# A helical minibinder against a bacterial arylsulfatase regulatory protein

The site on this bacterial arylsulfatase regulatory protein poses a problem of mixed chemistry: a binder must cover aliphatic and aromatic side chains on a helical surface while accommodating the charged residues beside them. All structures and outcomes described here reflect a prediction model's assessment, and none was measured in the laboratory.

Target sequence: MALTAEQLRIAAEIDAATQKLARAGQDDVTIFAGMADHMADFKWLMDVSKQGDMDELGRRFAGFHHYARILETIAAGIQSGAMKAPR

Starting binder: MKVKIEDLLDPKKLEEYLDLIDDEFIKMQLTFIATKMKAAKDKKAKKELEKLMKEIIEEAIDGGKDEEAEKKILKKLKKAHKIIEELLKKNK

The predicted pose of the binder on its target:
Amino acid sequence: MALTAEQLRIAAEIDAATQKLARAGQDDVTIFAGMADHMADFKWLMDVSKQGDMDELGRRFAGFHHYARILETIAAGIQSGAMKAPR
Amino acid sequence: MKVKIEDLLDPKKLEEYLDLIDDEFIKMQLTFIATKMKAAKDKKAKKELEKLMKEIIEEAIDGGKDEEAEKKILKKLKKAHKIIEELLKKNK
């Protein structure tokens, strides 16, 4: 369960980008859209990482954890919203 | 397989297309884009998002888990996110 250098480097890049957007005062939905340049790298991390790796990256990198939480929240909200008839 | 753009605004028909895609990340991204596309008041951005959604769905269904198909899908998803980011910033 050792994290590779590539996993650490990519997680650190996602961490820095997320923190920059959050420090600029952007809300979570805007941060999610603003992370467009990092989406493929995050998918790669998901594909190559075990859940324990993702948990460790989240503990080590607060901004990475924040981005992962935004994704989970949007996915959960999409499931709930798809069952509702808004507007 | 050909995707009809008018189907992308119908939740039931969109769900039928998404059920043919076995990548949960791509399905979540398409649903997010559809939500922002429906809310968009900028006609040019809405039309461009519709075109991107059609292309992504067709590539995901036709290409499956092929590496080249995934690269094309991720590039189009990136473009869609950038359009959505601009839309969200205009509302502030």
């Amino acid at each position: 369960m050792a994290l590779t250098a590539e996993q650490l480097r990519i997680a650190a890049e996602i961490d820095a980008a997320t923190q920059k957007l959050a420090r600029a005062g952007q809300d979570d939905v805007t941060i999610f859209a603003g992370m467009a340049d990092h989406m493929a790298d995050f998918k790669w991390l998901m594909d190559v990482s075990k859940q324990g790796d993702m948990d460790e990256l989240g503990r080590r990198f607060a901004g990475f954890h924040h981005y992962a939480r935004i994704l989970e929240t949007i996915a959960a909200g999409i499931q709930s919203g798809a069952m509702k008839a808004p507007r | 397989m050909k995707v009809k753009i008018e189907d992308l605004l119908d939740p039931k028909k969109l769900e039928e297309y998404l059920d043919l895609i076995d990548d949960e990340f791509i399905k979540m991204q398409l649903t997010f884009i559809a939500t922002k596309m429906k809310a968009a008041k900028d006609k040019k951005a809405k039309k461009e998002l519709e075109k991107l959604m059609k292309e992504i769905i067709e590539e995901a269904i036709d290409g499956g888990k092929d590496e080249e198909a995934e690269k094309k899908i991720l590039k189009k998803l990136k473009k869609a996110h950038k359009i959505i980011e601009e839309l969200l910033k205009k509302n502030k």

The 92-residue binder met the target mainly through its helices 3 and 5. Each round introduced substitutions into the template, the best design up to that point. Substitutions always refer to the binder, and both chains have a Phe32.

## The face opposite target Met39

In round 1, the Q29T/H81V/L88Q variant was set against the template, and its predicted binding was far inferior. Binder Gln29 had lain against target Met39, and Leu88 against target Val29 and Thr30. His81 had covered target Phe32, Ala33, Ala36 and Met39 and hydrogen-bonded to the Phe32 backbone. The variant could not be placed reliably, perhaps because it offered less nonpolar surface.

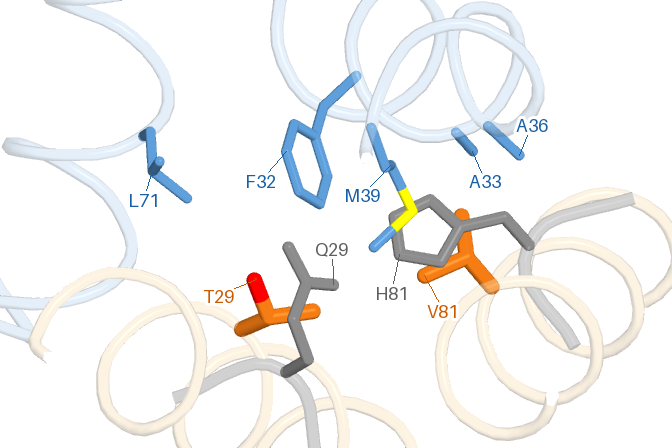
H81V and Q29T near target Phe32, Ala33, Ala36 and Met39, with old side chains gray, new ones orange and target residues blue. In every panel, a dashed line is a polar contact in that particular model; the text counts only contacts that most of the models share.

Modeling of round 2 suggested that, upon D23N/L77R/K89R, the binder lost much of its affinity. Asp23, in a loop, had formed a salt bridge with target Lys43, Leu77 had rested on target Met39, and Lys89 had grazed target Gln26. No dependable complex emerged. Neutralizing the aspartate and placing a charge against methionine were both plausible causes.

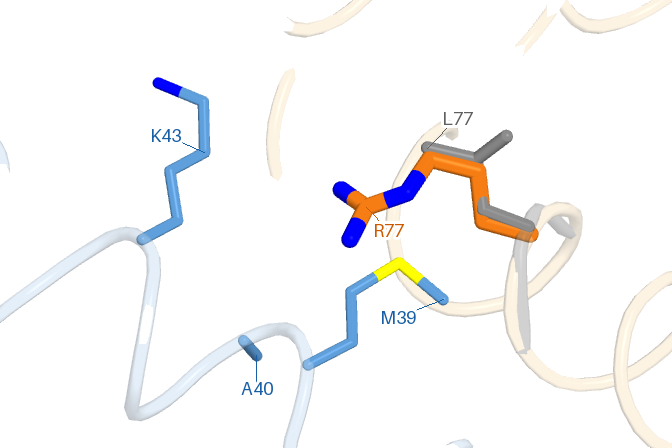
L77R, laid onto the earlier design's pose, near target Met39, Ala40 and Lys43.

For F25W/D66E/H81L in round 3, predicted binding improved, and the variant became the template. Leu81 kept target Ala33, Ala36 and Met39 but lost the histidine's contact and hydrogen bond with target Phe32. Trp25 kept target Met39 and Lys43 but not Met46, and the salt bridges from binder Asp23 and Glu70 to Lys43 disappeared. Loop position 66 had no stable contact before or after. Leucine may have suited its nonpolar surroundings, although this round could not apportion credit.

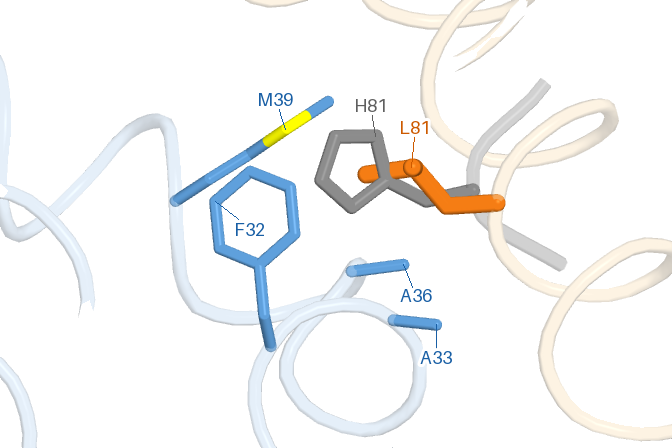
H81L beside target Phe32, Ala33, Ala36 and Met39.

The Q29L/K89P variant of round 4 was predicted to be far inferior to the template. Leu29 engaged target Phe32 and Met39, which the glutamine had only brushed, while position 89 remained peripheral and binder Leu81 lost target Ala33. Proline lacks a backbone amide hydrogen and may have disturbed helix 5, masking any benefit of the leucine.

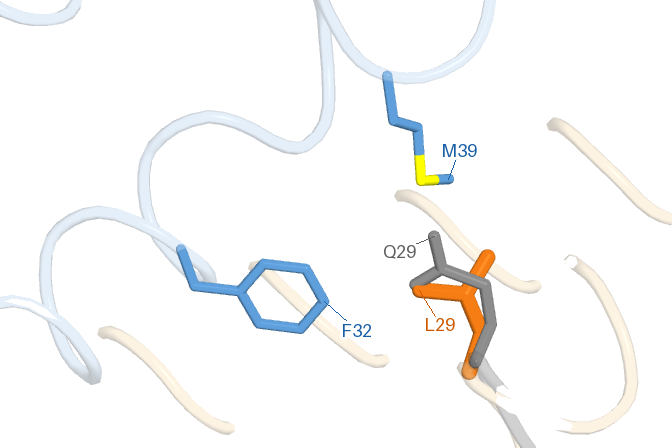
Q29L beside target Phe32 and Met39.

In round 5, W25V/L77W sharply reduced the modeled affinity and left the binding mode uncertain. Both original residues had contacted target Met39, with Trp25 also reaching Lys43. Valine may have left a gap, or the new tryptophan may have crowded the methionine.

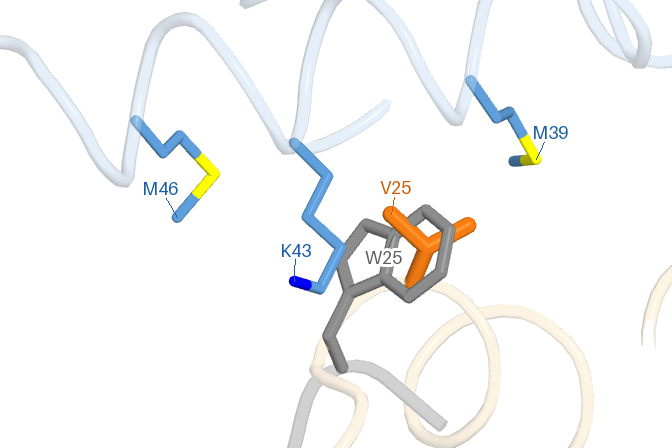
W25V near target Met39, Lys43 and Met46.

## The surface around target Phe32 and Ala33

With I84M in round 6, predicted binding deteriorated. Methionine touched target Ala33 as isoleucine had, but binder Leu81 lost Ala33 and Lys78 lost target Ala36, while Gln29 gained target Phe32. The longer, more flexible side chain may have unsettled neighboring residues on helix 5.

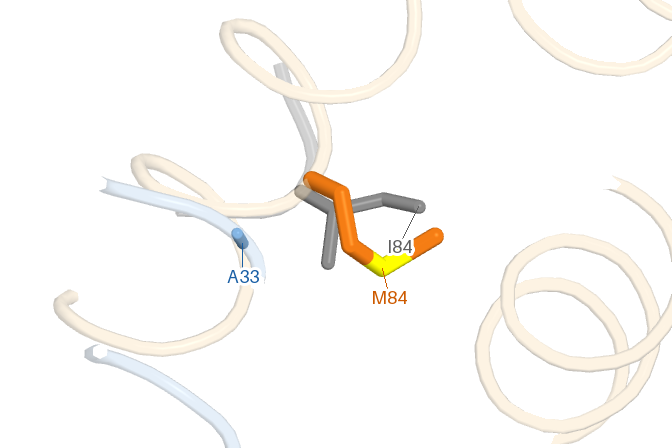
I84M beside target Ala33.

The L81R variant of round 7 proved far inferior in the prediction, with no credible placement on the target. Leucine had occupied the patch formed by target Ala33, Ala36 and Met39. These side chains cannot compensate a buried charge, which probably explains the effect of this single substitution.

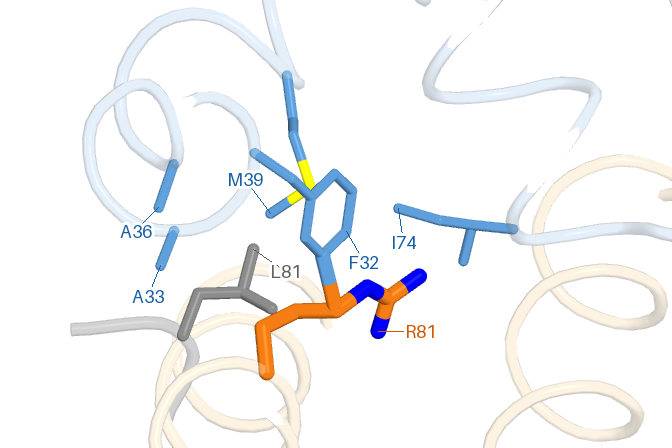
L81R among target Phe32, Ala33, Ala36, Met39 and Ile74.

Modeling of round 8 indicated a large loss of affinity upon F32I, in helix 3. The binder's phenylalanine had spanned target Val29, Phe32, Ile74 and Met83, whereas isoleucine retained only Phe32 and Ile74. The binder shifted, and contacts gained elsewhere, including the salt bridge from its Glu70 to target Lys43, did not compensate. The ring's breadth appeared to matter beyond hydrophobicity alone.

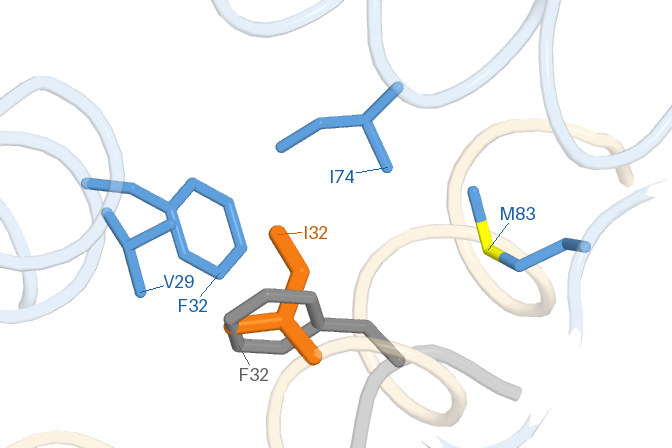
F32I among target Val29, Phe32, Ile74 and Met83.

For L81G/K82F/L88P in round 9, predicted binding fell steeply, and no trustworthy complex was obtained. The substitutions removed both leucines from their nonpolar patches and the lysine that paired with target Asp37. Glycine and proline may also have destabilized helix 5.

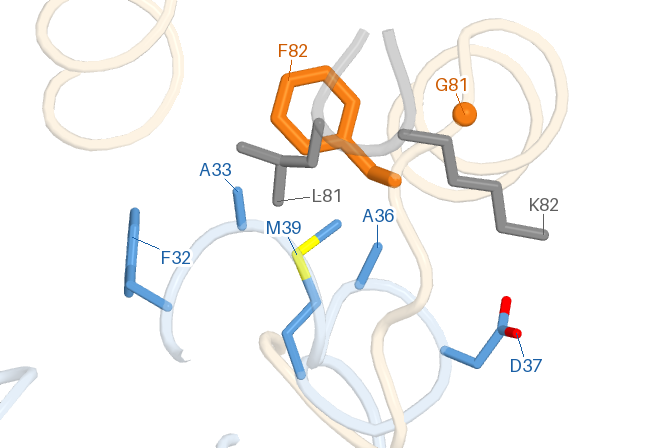
L81G and K82F, laid onto the earlier design's pose, near target Phe32, Ala33, Ala36, Asp37 and Met39.

The L88A/K89A variant of round 10 was computed to bind far less well than the template, and its orientation was unresolved. Alanine favors helices, so lost side-chain contact was the likelier cause. Leu88 had covered target Val29 and Thr30, making it a stronger suspect than Lys89, which merely skimmed target Gln26 and Thr30.

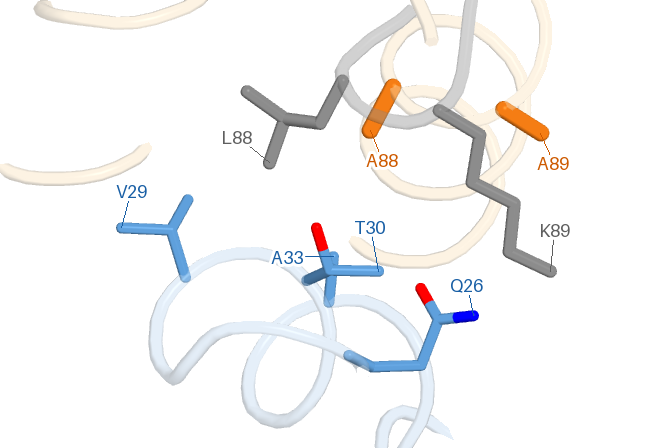
L88A and K89A near target Gln26, Val29, Thr30 and Ala33.

In round 11, modeling suggested that T35F/L81T cost much of the affinity, again without a reliable complex. Binder Thr35 had only just reached target Met83, and a ring there may not have fitted. The smaller, polar threonine at 81 may equally have been a poor partner for target Ala33, Ala36 and Met39.

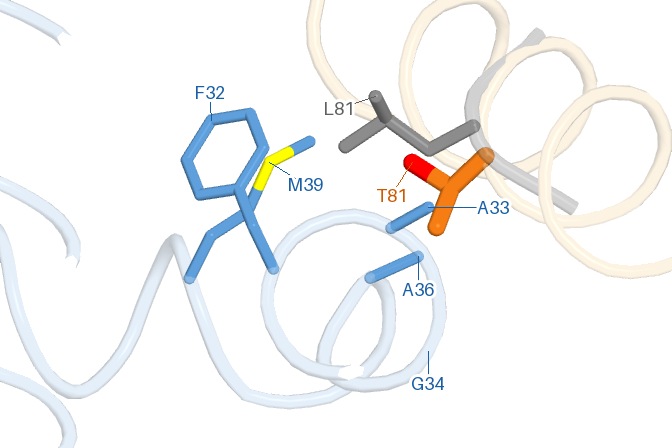
L81T, laid onto the earlier design's pose, near target Phe32, Ala33, Gly34, Ala36 and Met39.

## The aromatic positions of helix 3

With the reversion W25F in round 12, predicted binding improved, giving a new template. Phenylalanine kept target Met39 and Lys43 and recovered Met46. Binder Asp23 and Glu70 again paired with Lys43, although Glu70 also approached the like-charged target Asp47. The smaller ring apparently fitted better in this background. The gain in round 3 therefore probably came from the substitutions still retained, H81L more plausibly than D66E.

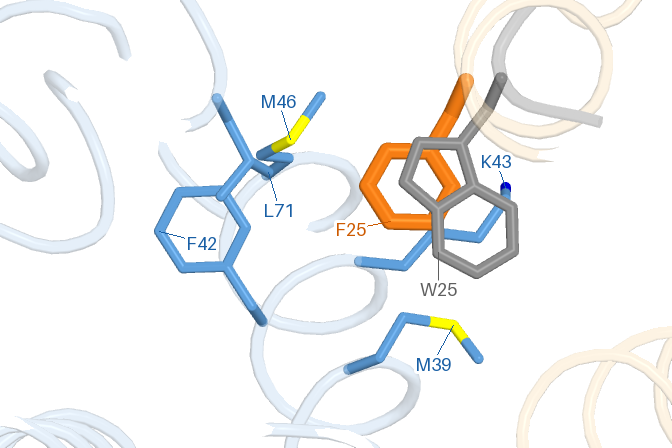
W25F among target Met39, Phe42, Lys43, Met46 and Leu71.

The F25W/F32Y/E85D variant of round 13 was predicted to be far inferior and could not be positioned with confidence. Besides restoring tryptophan, it added a hydroxyl to a ring surrounded by nonpolar target residues and shortened binder Glu85, which had lain against target Ala33 and Gly34. Any of these could have contributed.

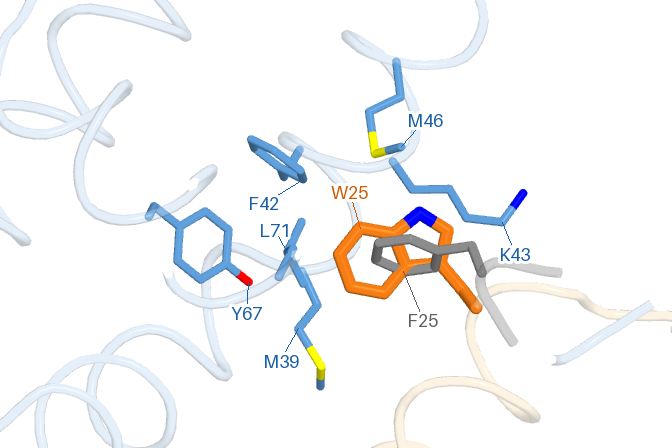
F25W near target Met39, Phe42, Lys43, Met46, Tyr67 and Leu71.

Modeling of round 14 suggested that the binder gained affinity upon F25W/Q29V, and both were carried into the template. Val29 settled against target Phe32 and Met39, where glutamine had made only glancing contact. Trp25 now reached target Phe42 as well as Met39, Lys43 and Met46. The binder shifted, bringing its Phe32 onto target Leu71 and drawing its Thr31 off target Ile78. Since tryptophan had fared worse than phenylalanine alongside Gln29, valine probably either supplied the gain or allowed the larger ring to fit.

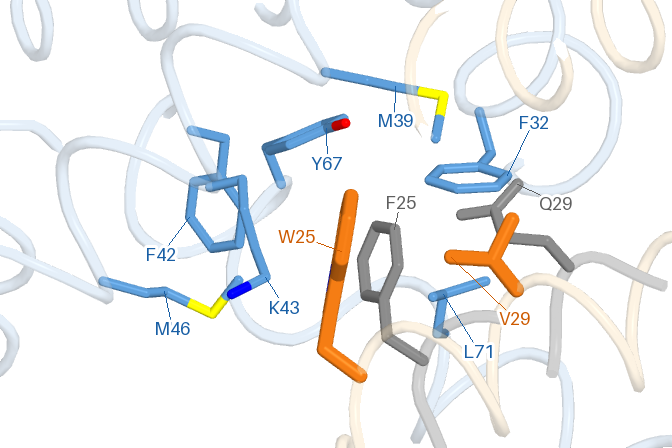
F25W and Q29V among target Phe32, Met39, Phe42, Lys43, Met46 and Leu71.

For F32M/K82I/N91Q in round 15, predicted binding deteriorated greatly. Met32 held target Phe32 and Ile74 but relinquished Val29 and Leu71, echoing the reduced reach of isoleucine. Ile82 lost the lysine's contact with target Ala36 and its salt bridge to Asp37, while loop position 91 still made no lasting contact. Either interface loss could have been responsible.

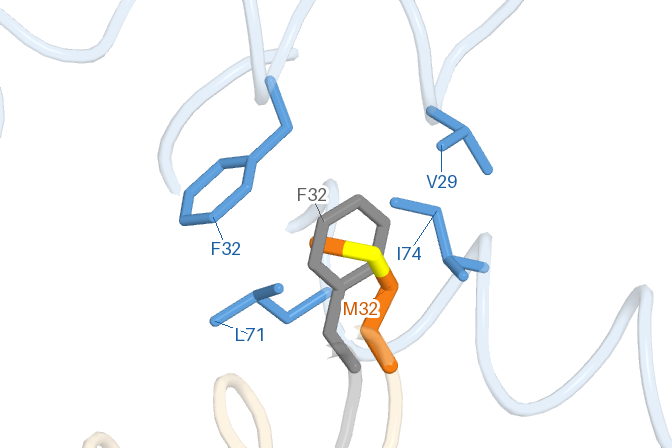
F32M among target Val29, Phe32, Leu71 and Ile74.

The V29Y/E70A/L81I variant of round 16 was far inferior to the template in predicted binding, and its placement was uncertain. Tyrosine may have overfilled the space beside target Phe32 and Met39, alanine could not pair with target Lys43, and isoleucine's branching may have fitted poorly where leucine had met target Ala36 and Met39.

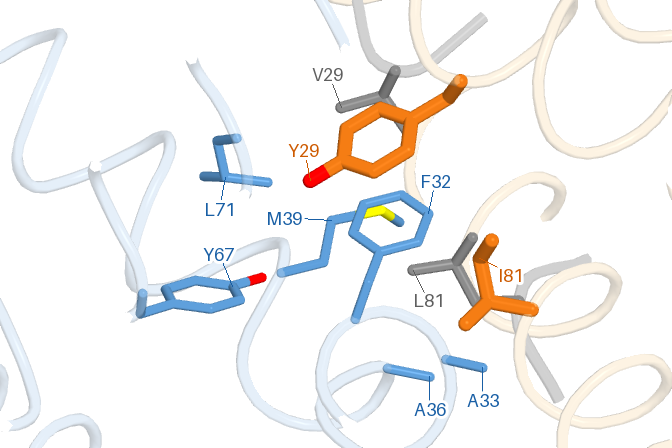
L81I and V29Y near target Phe32, Ala33, Ala36, Met39, Tyr67 and Leu71.

## Requirements of the site

The best design came from round 14 and carried F25W, Q29V, D66E and H81L. Its interface was modeled with confidence, and its predicted binding far exceeded that of the starting binder.

Final binder: MKVKIEDLLDPKKLEEYLDLIDDEWIKMVLTFIATKMKAAKDKKAKKELEKLMKEIIEEAIDGGKEEEAEKKILKKLKKALKIIEELLKKNK

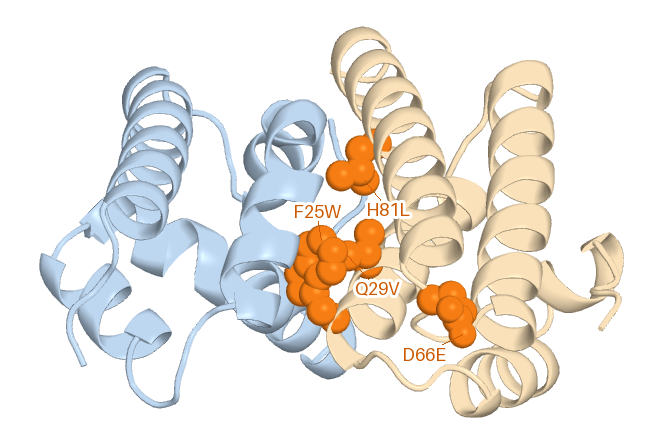
The final complex, with the target pale blue, the binder pale orange and side chains differing from the start as orange spheres.

The predictions favored a nonpolar core centered on target Phe32 and Met39. On binder helix 3, this meant phenylalanine at 32, a compact valine at 29 and an aromatic ring at 25, with tryptophan succeeding alongside Val29 and phenylalanine preferred alongside Gln29. On helix 5, they favored leucine at 81 and isoleucine over methionine at 84. The best design also kept Leu77 and Leu88, and salt bridges from Asp23 and Glu70 to target Lys43 and from Lys78 and Lys82 to target Asp37, although none of these residues was tested alone.

The clearest things to avoid were a positive charge at 81 and loss of the ring at 32. Combined substitutions argued more tentatively against shrinking the interface leucines, adding bulk at 29 or 77, removing the charged partners, and placing proline or glycine in helix 5.